# Side-chain requirements for a nanobody against a RelE/ParE family toxin

The surface covered by this nanobody joins an N-terminal strand to a helical face, where hydrophobic residues lie between acidic and basic side chains. It belongs to a type II toxin-antitoxin system RelE/ParE family toxin from an unclassified Novosphingobium. All structures and binding outcomes described here are computational predictions, and none comes from an assay.

Target sequence: MPSFRITVAARYDLADIDDYSVERFGEEAAEAYARGLTEAFLFLTRYPLSGRLRPELPADTRCKTYRSHLIFYRFTDDTVFIQRILHHSQDAAAHLRP

Starting nanobody (VHH, 124 residues): QVQLQESGGGLVQAGGSLRLSCTVSGRTSSVRIMGWFRQAAGKGREFVAAMRVAAGSTYHTDSVKGRFTISKDSAKNTMYLQMNSLKPEDTAVYYCAHSRVAVILLFADEYDNWGQGTQVTVSS

Numbering runs sequentially along each chain and follows no antibody scheme. Residues belong to the nanobody unless identified as the target's.

Initially, CDR3 supplies most of the interface. V101, V103 and I104 lie against the helices, while L105, L106, F107, D109 and E110 follow the strand. R32 in CDR1 pairs with target D18 and E27. In CDR2, R52 pairs with target E31, and Y59 rests on target L42. Each step mutates the best design so far.

## 1. F107H

Predicted affinity increases with F107H, which is carried forward. The CDR3 phenylalanine simply lies against target S3 and R5, whereas histidine hydrogen-bonds to both and to the backbone of target F4. A ring able to donate and accept hydrogen bonds appears better suited to this polar stretch of strand. Elsewhere, S57 gains a hydrogen bond to target E31.

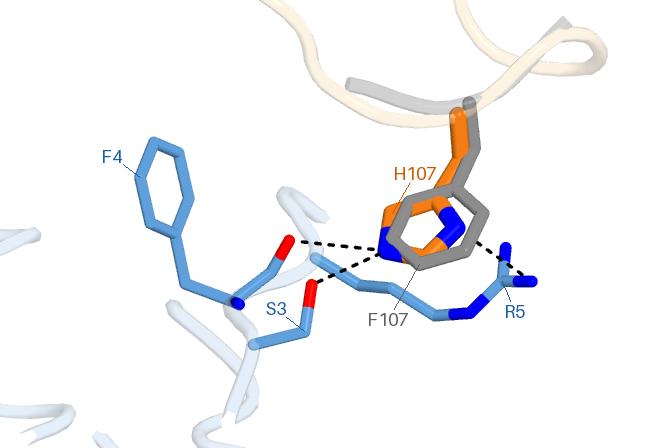
F107H beside target S3, F4 and R5, with the old side chain gray, the new one orange and target residues blue. In every panel, a dashed line is a polar contact in that particular model; some don't hold up in repeat predictions, and the text doesn't count them.

## 2. V101W+A102K+V103I

The CDR3 variant V101W+A102K+V103I underperforms the best design so far in silico. K102 adds salt bridges to target D18 and E27, but W101 trades target L14 for Y12, and I103 trades target L37 for I6. R32 loses its bridge to target D18, and I104 its backbone hydrogen bond to target T38. Enlarging three consecutive residues may disturb how the loop sits.

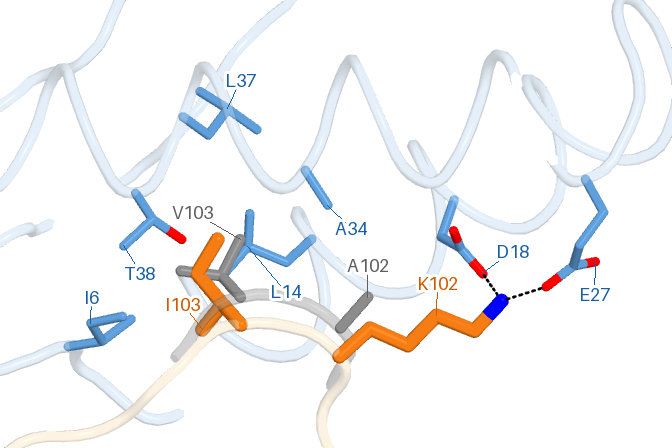
V103I and A102K among target I6, L14, D18, E27, A34, L37 and T38.

## 3. A55T

A55T, in CDR2, is predicted to be deleterious. Threonine keeps alanine's contact with target E31 and also reaches target E27. However, the R52 salt bridge moves from target E31 to E27, and I104 loses its hydrogen bond to target T38. The branched side chain may cost more in rearrangement than it gains in contact.

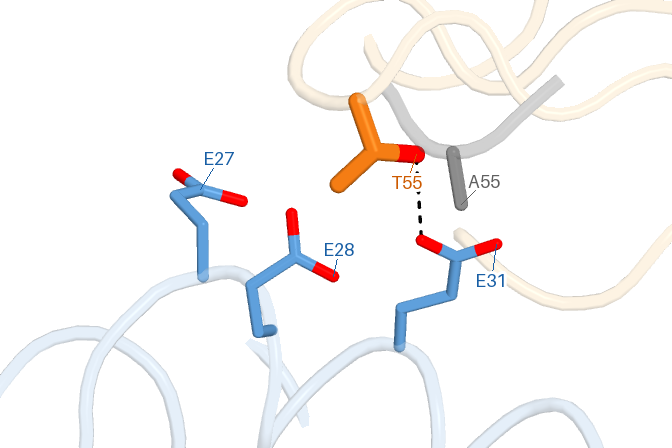
A55T with target E27, E28 and E31.

## 4. R52K

With R52K, predicted affinity decreases. The CDR2 arginine lies along target E31, A34 and R35 and forms a salt bridge with that glutamate. Lysine finds no lasting partner, and the nanobody adopts a different pose. Since the charge is unchanged, arginine's reach and broad guanidinium group probably matter here.

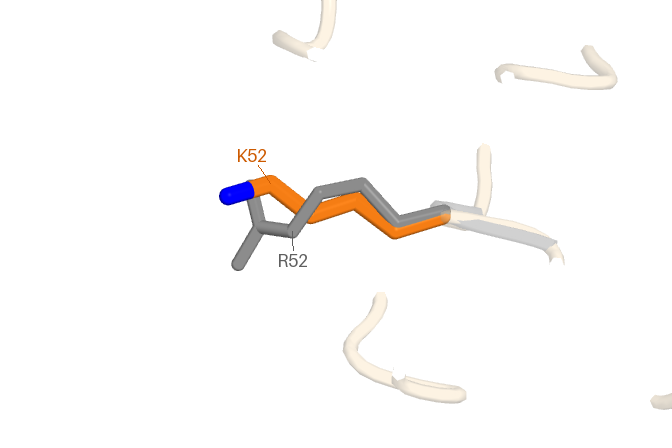
R52K, with the earlier binder superimposed on the new pose and no target residue near enough to draw.

## 5. L106A+H107D

L106A+H107D is predicted to be strongly deleterious. The variant cannot be placed reliably on the target, so its contacts are unknown. Previously, L106 covers target F4 and H107 hydrogen-bonds to the strand. Shortening one and replacing the other's ring plausibly loosens this part of CDR3, although their effects cannot be separated.

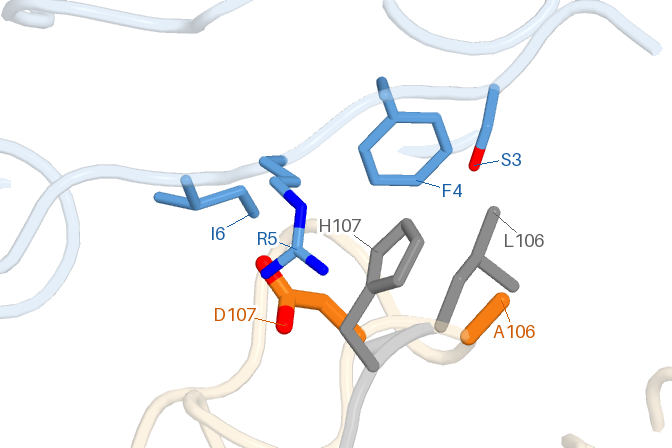
H107D and L106A superimposed on the earlier pose, beside target S3, F4, R5 and I6.

## 6. Y59K

Predicted affinity decreases sharply with Y59K. The CDR2 tyrosine only grazes target L42, and lysine makes no persistent contact. That small local change hardly explains the outcome. The cost may be indirect, since V103 leaves target A34 and L37, and I104 loses its hydrogen bond to target T38.

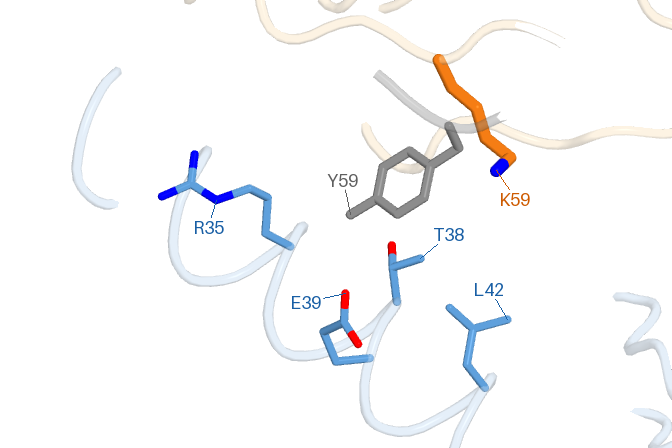
Y59K with target R35, T38, E39 and L42.

## 7. A55I+S57N+Y59I

A55I+S57N+Y59I underperforms by a wide margin in silico. Positions 55 and 57 both let go of target E31, and I59 meets target M1 instead of L42. The pose shifts, and R52 loses its salt bridge to target E31. Together, these mutations seem to detach CDR2 from the helix.

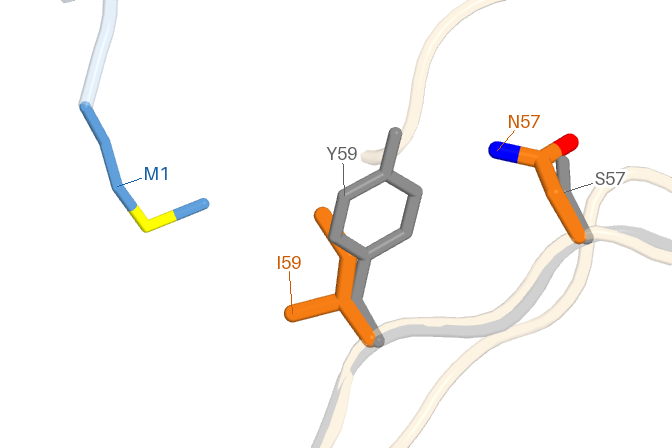
Y59I and S57N with target M1, the earlier binder superimposed on the new pose.

## 8. S57F+A102R

S57F+A102R is predicted to be beneficial, and both mutations join F107H in the best design so far. Where alanine touches only target D18, R102 extends along target A30 and A34 and forms salt bridges with target D18, E27 and E31. F57 exchanges a hydrogen bond to target E31 for packing against target R35 and T38. Either the charge pairing or the aromatic packing could outweigh the reduced contact of V101 with target R11 and L14.

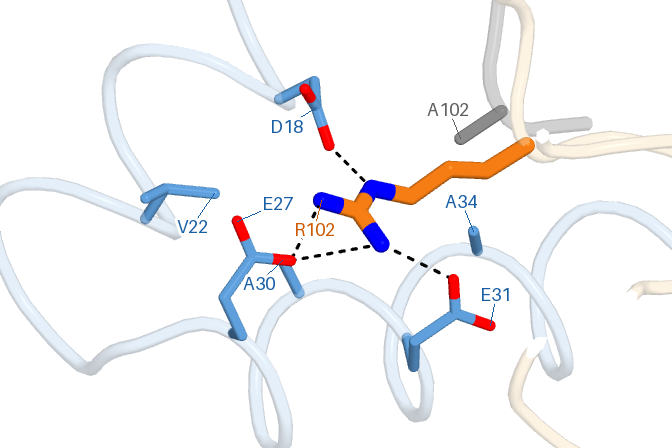
A102R among target D18, V22, E27, A30, E31 and A34.

## 9. Y59S

Y59S brings a large decrease in predicted affinity. Tyrosine now rests against target L42, and the much shorter serine keeps no stable contact. As with lysine at this position, the result suggests that a broad ring is useful for covering the target's leucine.

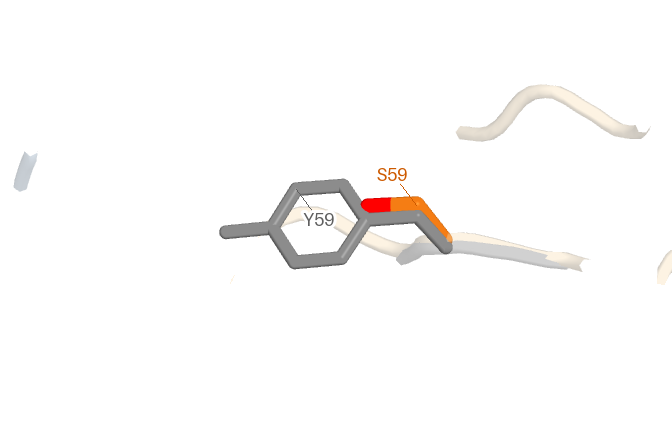
Y59S, with the earlier binder overlaid on the new pose and no target residue within drawing range.

## 10. R32S+I104R+D109N

In silico, R32S+I104R+D109N greatly underperforms, and no dependable binding pose emerges. The mutations remove the charges that pair R32 with target D18 and D109 with target R5. They also put a long cation where I104 meets target T38, near hydrophobic surface. Any of these changes could contribute.

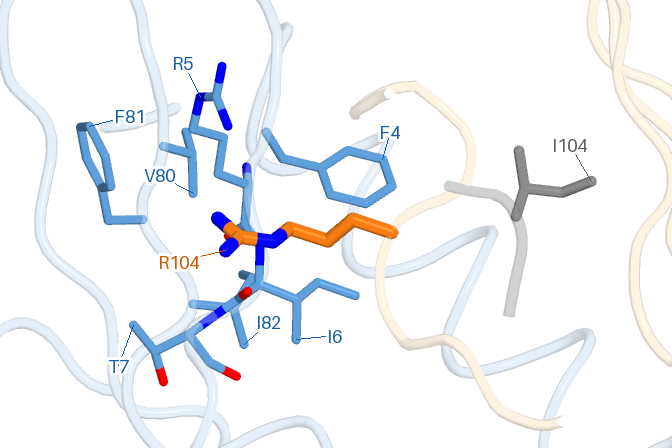
I104R overlaid on the earlier pose, near target F4, R5, I6, T7, V80, F81 and I82.

## 11. D109W

The single mutation D109W is predicted to be highly deleterious. Tryptophan still lies against target R5 but cannot reproduce aspartate's salt bridge, and H107 loses its hydrogen bond to the same arginine. Packing appears to be a poor substitute for polar pairing at this point on the strand.

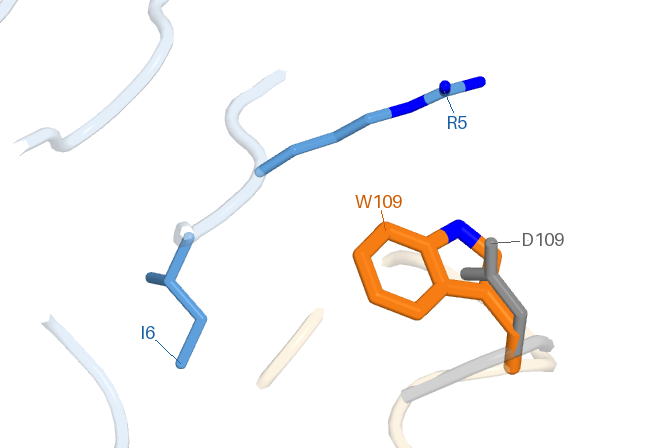
D109W beside target R5 and I6.

## 12. R32I+F57L+R102W

For R32I+F57L+R102W, predicted affinity decreases steeply. W102 packs broadly, reaching target I17, Y33 and L37 among others, and hydrogen-bonds to the backbone of target L14. Yet the salt bridges from positions 32 and 102 disappear, and L57 retains target R35 without T38. The added hydrophobic contact apparently fails to offset these losses.

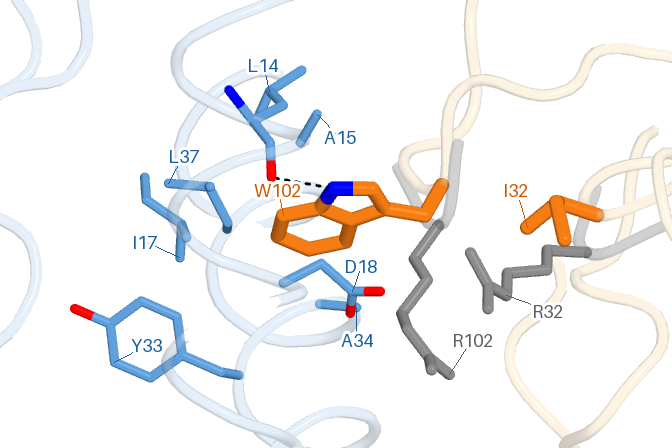
R102W and R32I with target L14, A15, I17, D18, Y33, A34 and L37.

## 13. Y59F+R102S

Y59F+R102S underperforms the best design so far in silico. Phenylalanine preserves the contact with target L42, whereas S102 touches only target D18 and forms none of arginine's salt bridges. The lost charge is the likelier cause, though a role for the tyrosine hydroxyl cannot be excluded.

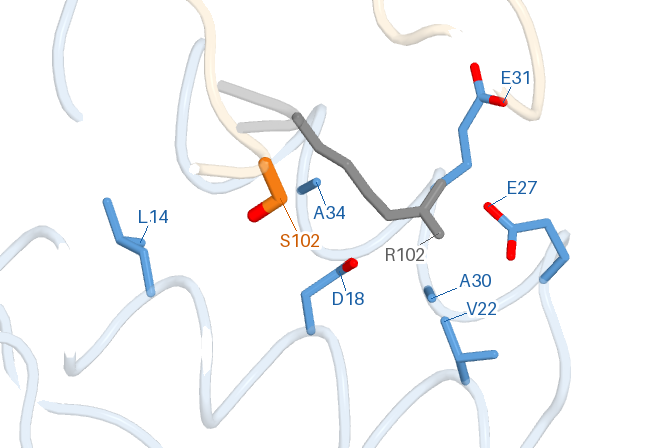
R102S among target L14, D18, V22, E27, A30, E31 and A34.

## 14. I104L+L106G

I104L+L106G markedly decreases predicted affinity. Glycine gives up the packing of L106 against target F4, while L104 only brushes that ring and loses isoleucine's hold on target T38. F57 and Y59 also leave target T38 and L42, respectively. Glycine's flexibility and missing side chain may let the loop slip, but neither mutation is tested alone.

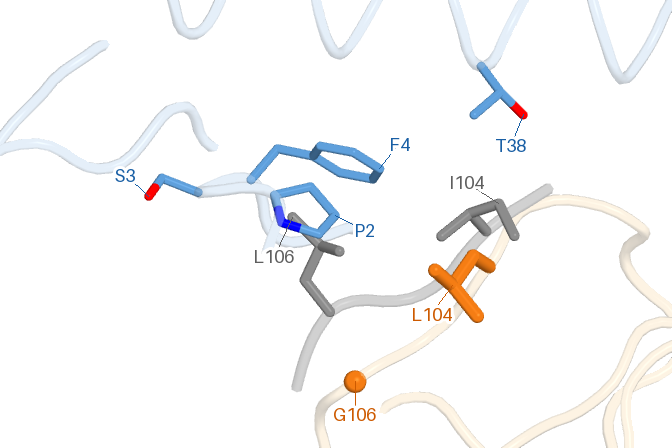
I104L and L106G near target P2, S3, F4 and T38.

## 15. A54P+H107R

A54P+H107R is predicted to be severely deleterious. R107 loses histidine's hydrogen bonds to the strand and brings a positive charge close to target R5, which probably repels it. In CDR2, proline loses alanine's contact with target E31 and may also constrain the backbone unfavorably.

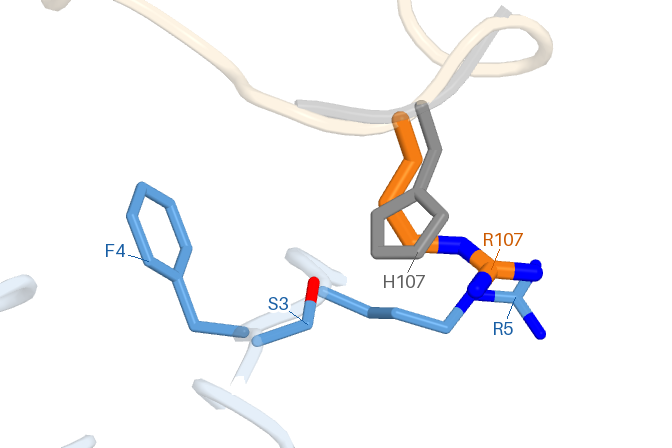
H107R beside target S3, F4 and R5.

## 16. A54G+V101L+I104L

A54G+V101L+I104L greatly outperforms the best design so far in silico, and all three mutations are carried forward. L101 restores packing against target R11 and L14. L104 keeps the backbone hydrogen bond and packing at target T38 while extending to target F4 and L42. G54 makes no lasting contact, but A55 takes its place against target E31.

Fuller coverage of the hydrophobic surface is a plausible explanation, although no single mutation can be credited. The contrast with step 14 suggests that L104 depends on its surroundings, perhaps on an intact L106.

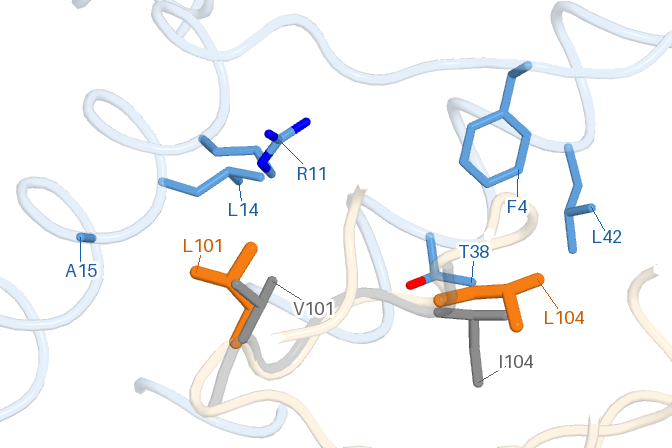
I104L and V101L with target F4, R11, L14, A15, T38 and L42.

## 17. F57Y

F57Y is predicted to be roughly neutral, and phenylalanine is retained. Tyrosine stays against target R35 but no longer packs against target T38. Either ring seems adequate beside the arginine, and the added hydroxyl offers no evident advantage.

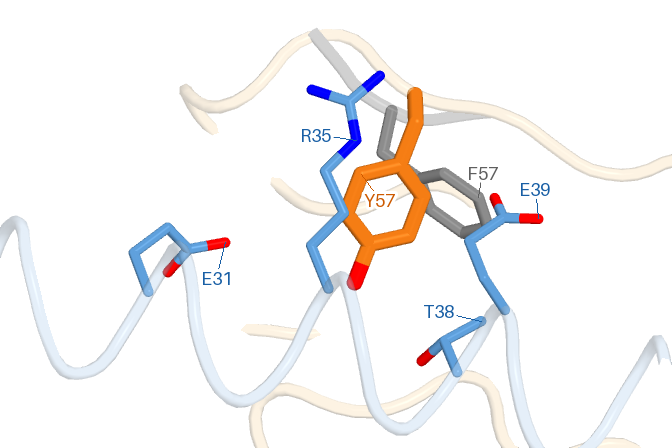
F57Y with target E31, R35, T38 and E39.

## 18. R32K+R102H+V103I

With R32K+R102H+V103I, predicted affinity decreases substantially. K32 fails to keep the salt bridge to target D18. H102, shorter than arginine and mostly uncharged at neutral pH, touches that aspartate without forming any salt bridge. I103 keeps valine's partners and adds target I6, so weaker pairing with the acidic patch is the more apparent explanation.

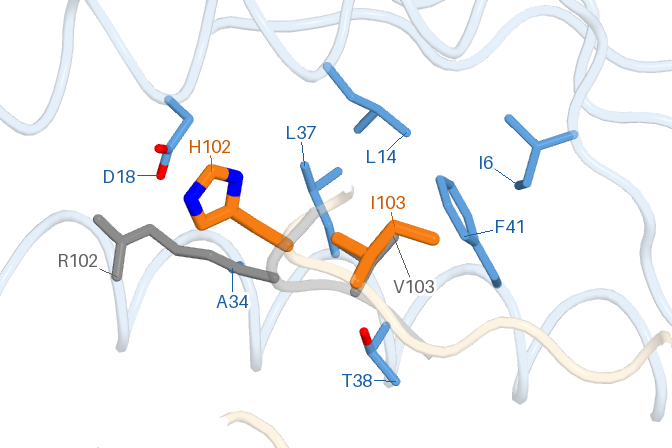
R102H and V103I among target I6, L14, D18, A34, L37, T38 and F41.

## 19. R102E+D109V

R102E+D109V underperforms heavily in silico. E102 abandons the acidic patch, presumably repelled, and pairs with target R35 instead. V109 makes a backbone hydrogen bond to target R11 but loses the salt bridge to target R5. The new interactions apparently cannot replace charge pairing at both sites.

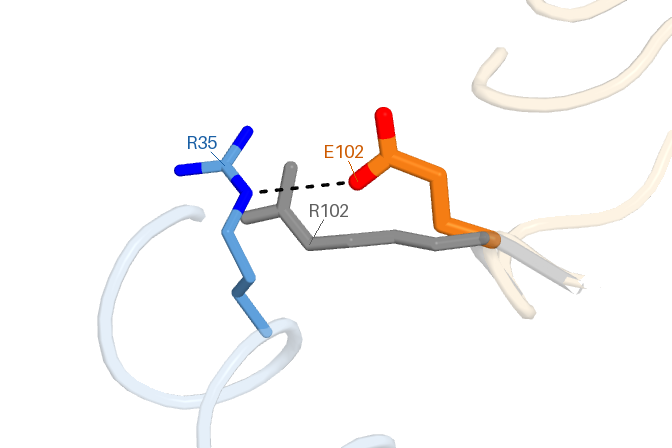
R102E with target R35, the earlier binder superimposed on the new pose.

## The resulting design and the target's preferences

The best design overall carries A54G+S57F+V101L+A102R+I104L+F107H, accumulated in steps 1, 8 and 16. Its predicted affinity is far higher than that of the starting nanobody, and its interface is modelled with confidence.

Final sequence: QVQLQESGGGLVQAGGSLRLSCTVSGRTSSVRIMGWFRQAAGKGREFVAAMRVGAGFTYHTDSVKGRFTISKDSAKNTMYLQMNSLKPEDTAVYYCAHSRLRVLLLHADEYDNWGQGTQVTVSS

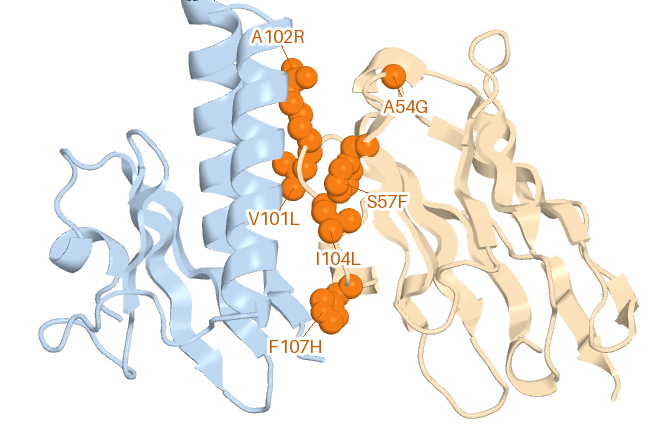
The final complex, with the target pale blue, the binder pale orange and side chains that differ from the start as orange spheres.

At the acidic patch formed by target D18, E27 and E31, the predictions favor arginine at binder positions 32, 52 and 102. Only position 52 is tested alone, and there lysine does not suffice. Along the strand, they favor a hydrogen-bonding histidine at 107 and an aspartate at 109 to pair with target R5, while E110 holds the backbone of target I6.

Between these polar sites, the favored side chains are aliphatic: leucine at 101, 104 and 106 and valine at 103, together covering target F4, L14, A34, T38, F41 and L42. In CDR2, the predictions favor aromatic rings at 57 and 59, against target R35 and L42, and small residues at 54 and 55.

The predictions argue against removing or reversing the paired charges, placing a cation beside target R5, shortening L106 or stripping the ring from position 59. Several of these preferences rest on combined mutations and remain inferences. Across the steps, added packing is favored when it leaves the salt bridges and the backbone hydrogen bond to target T38 in place.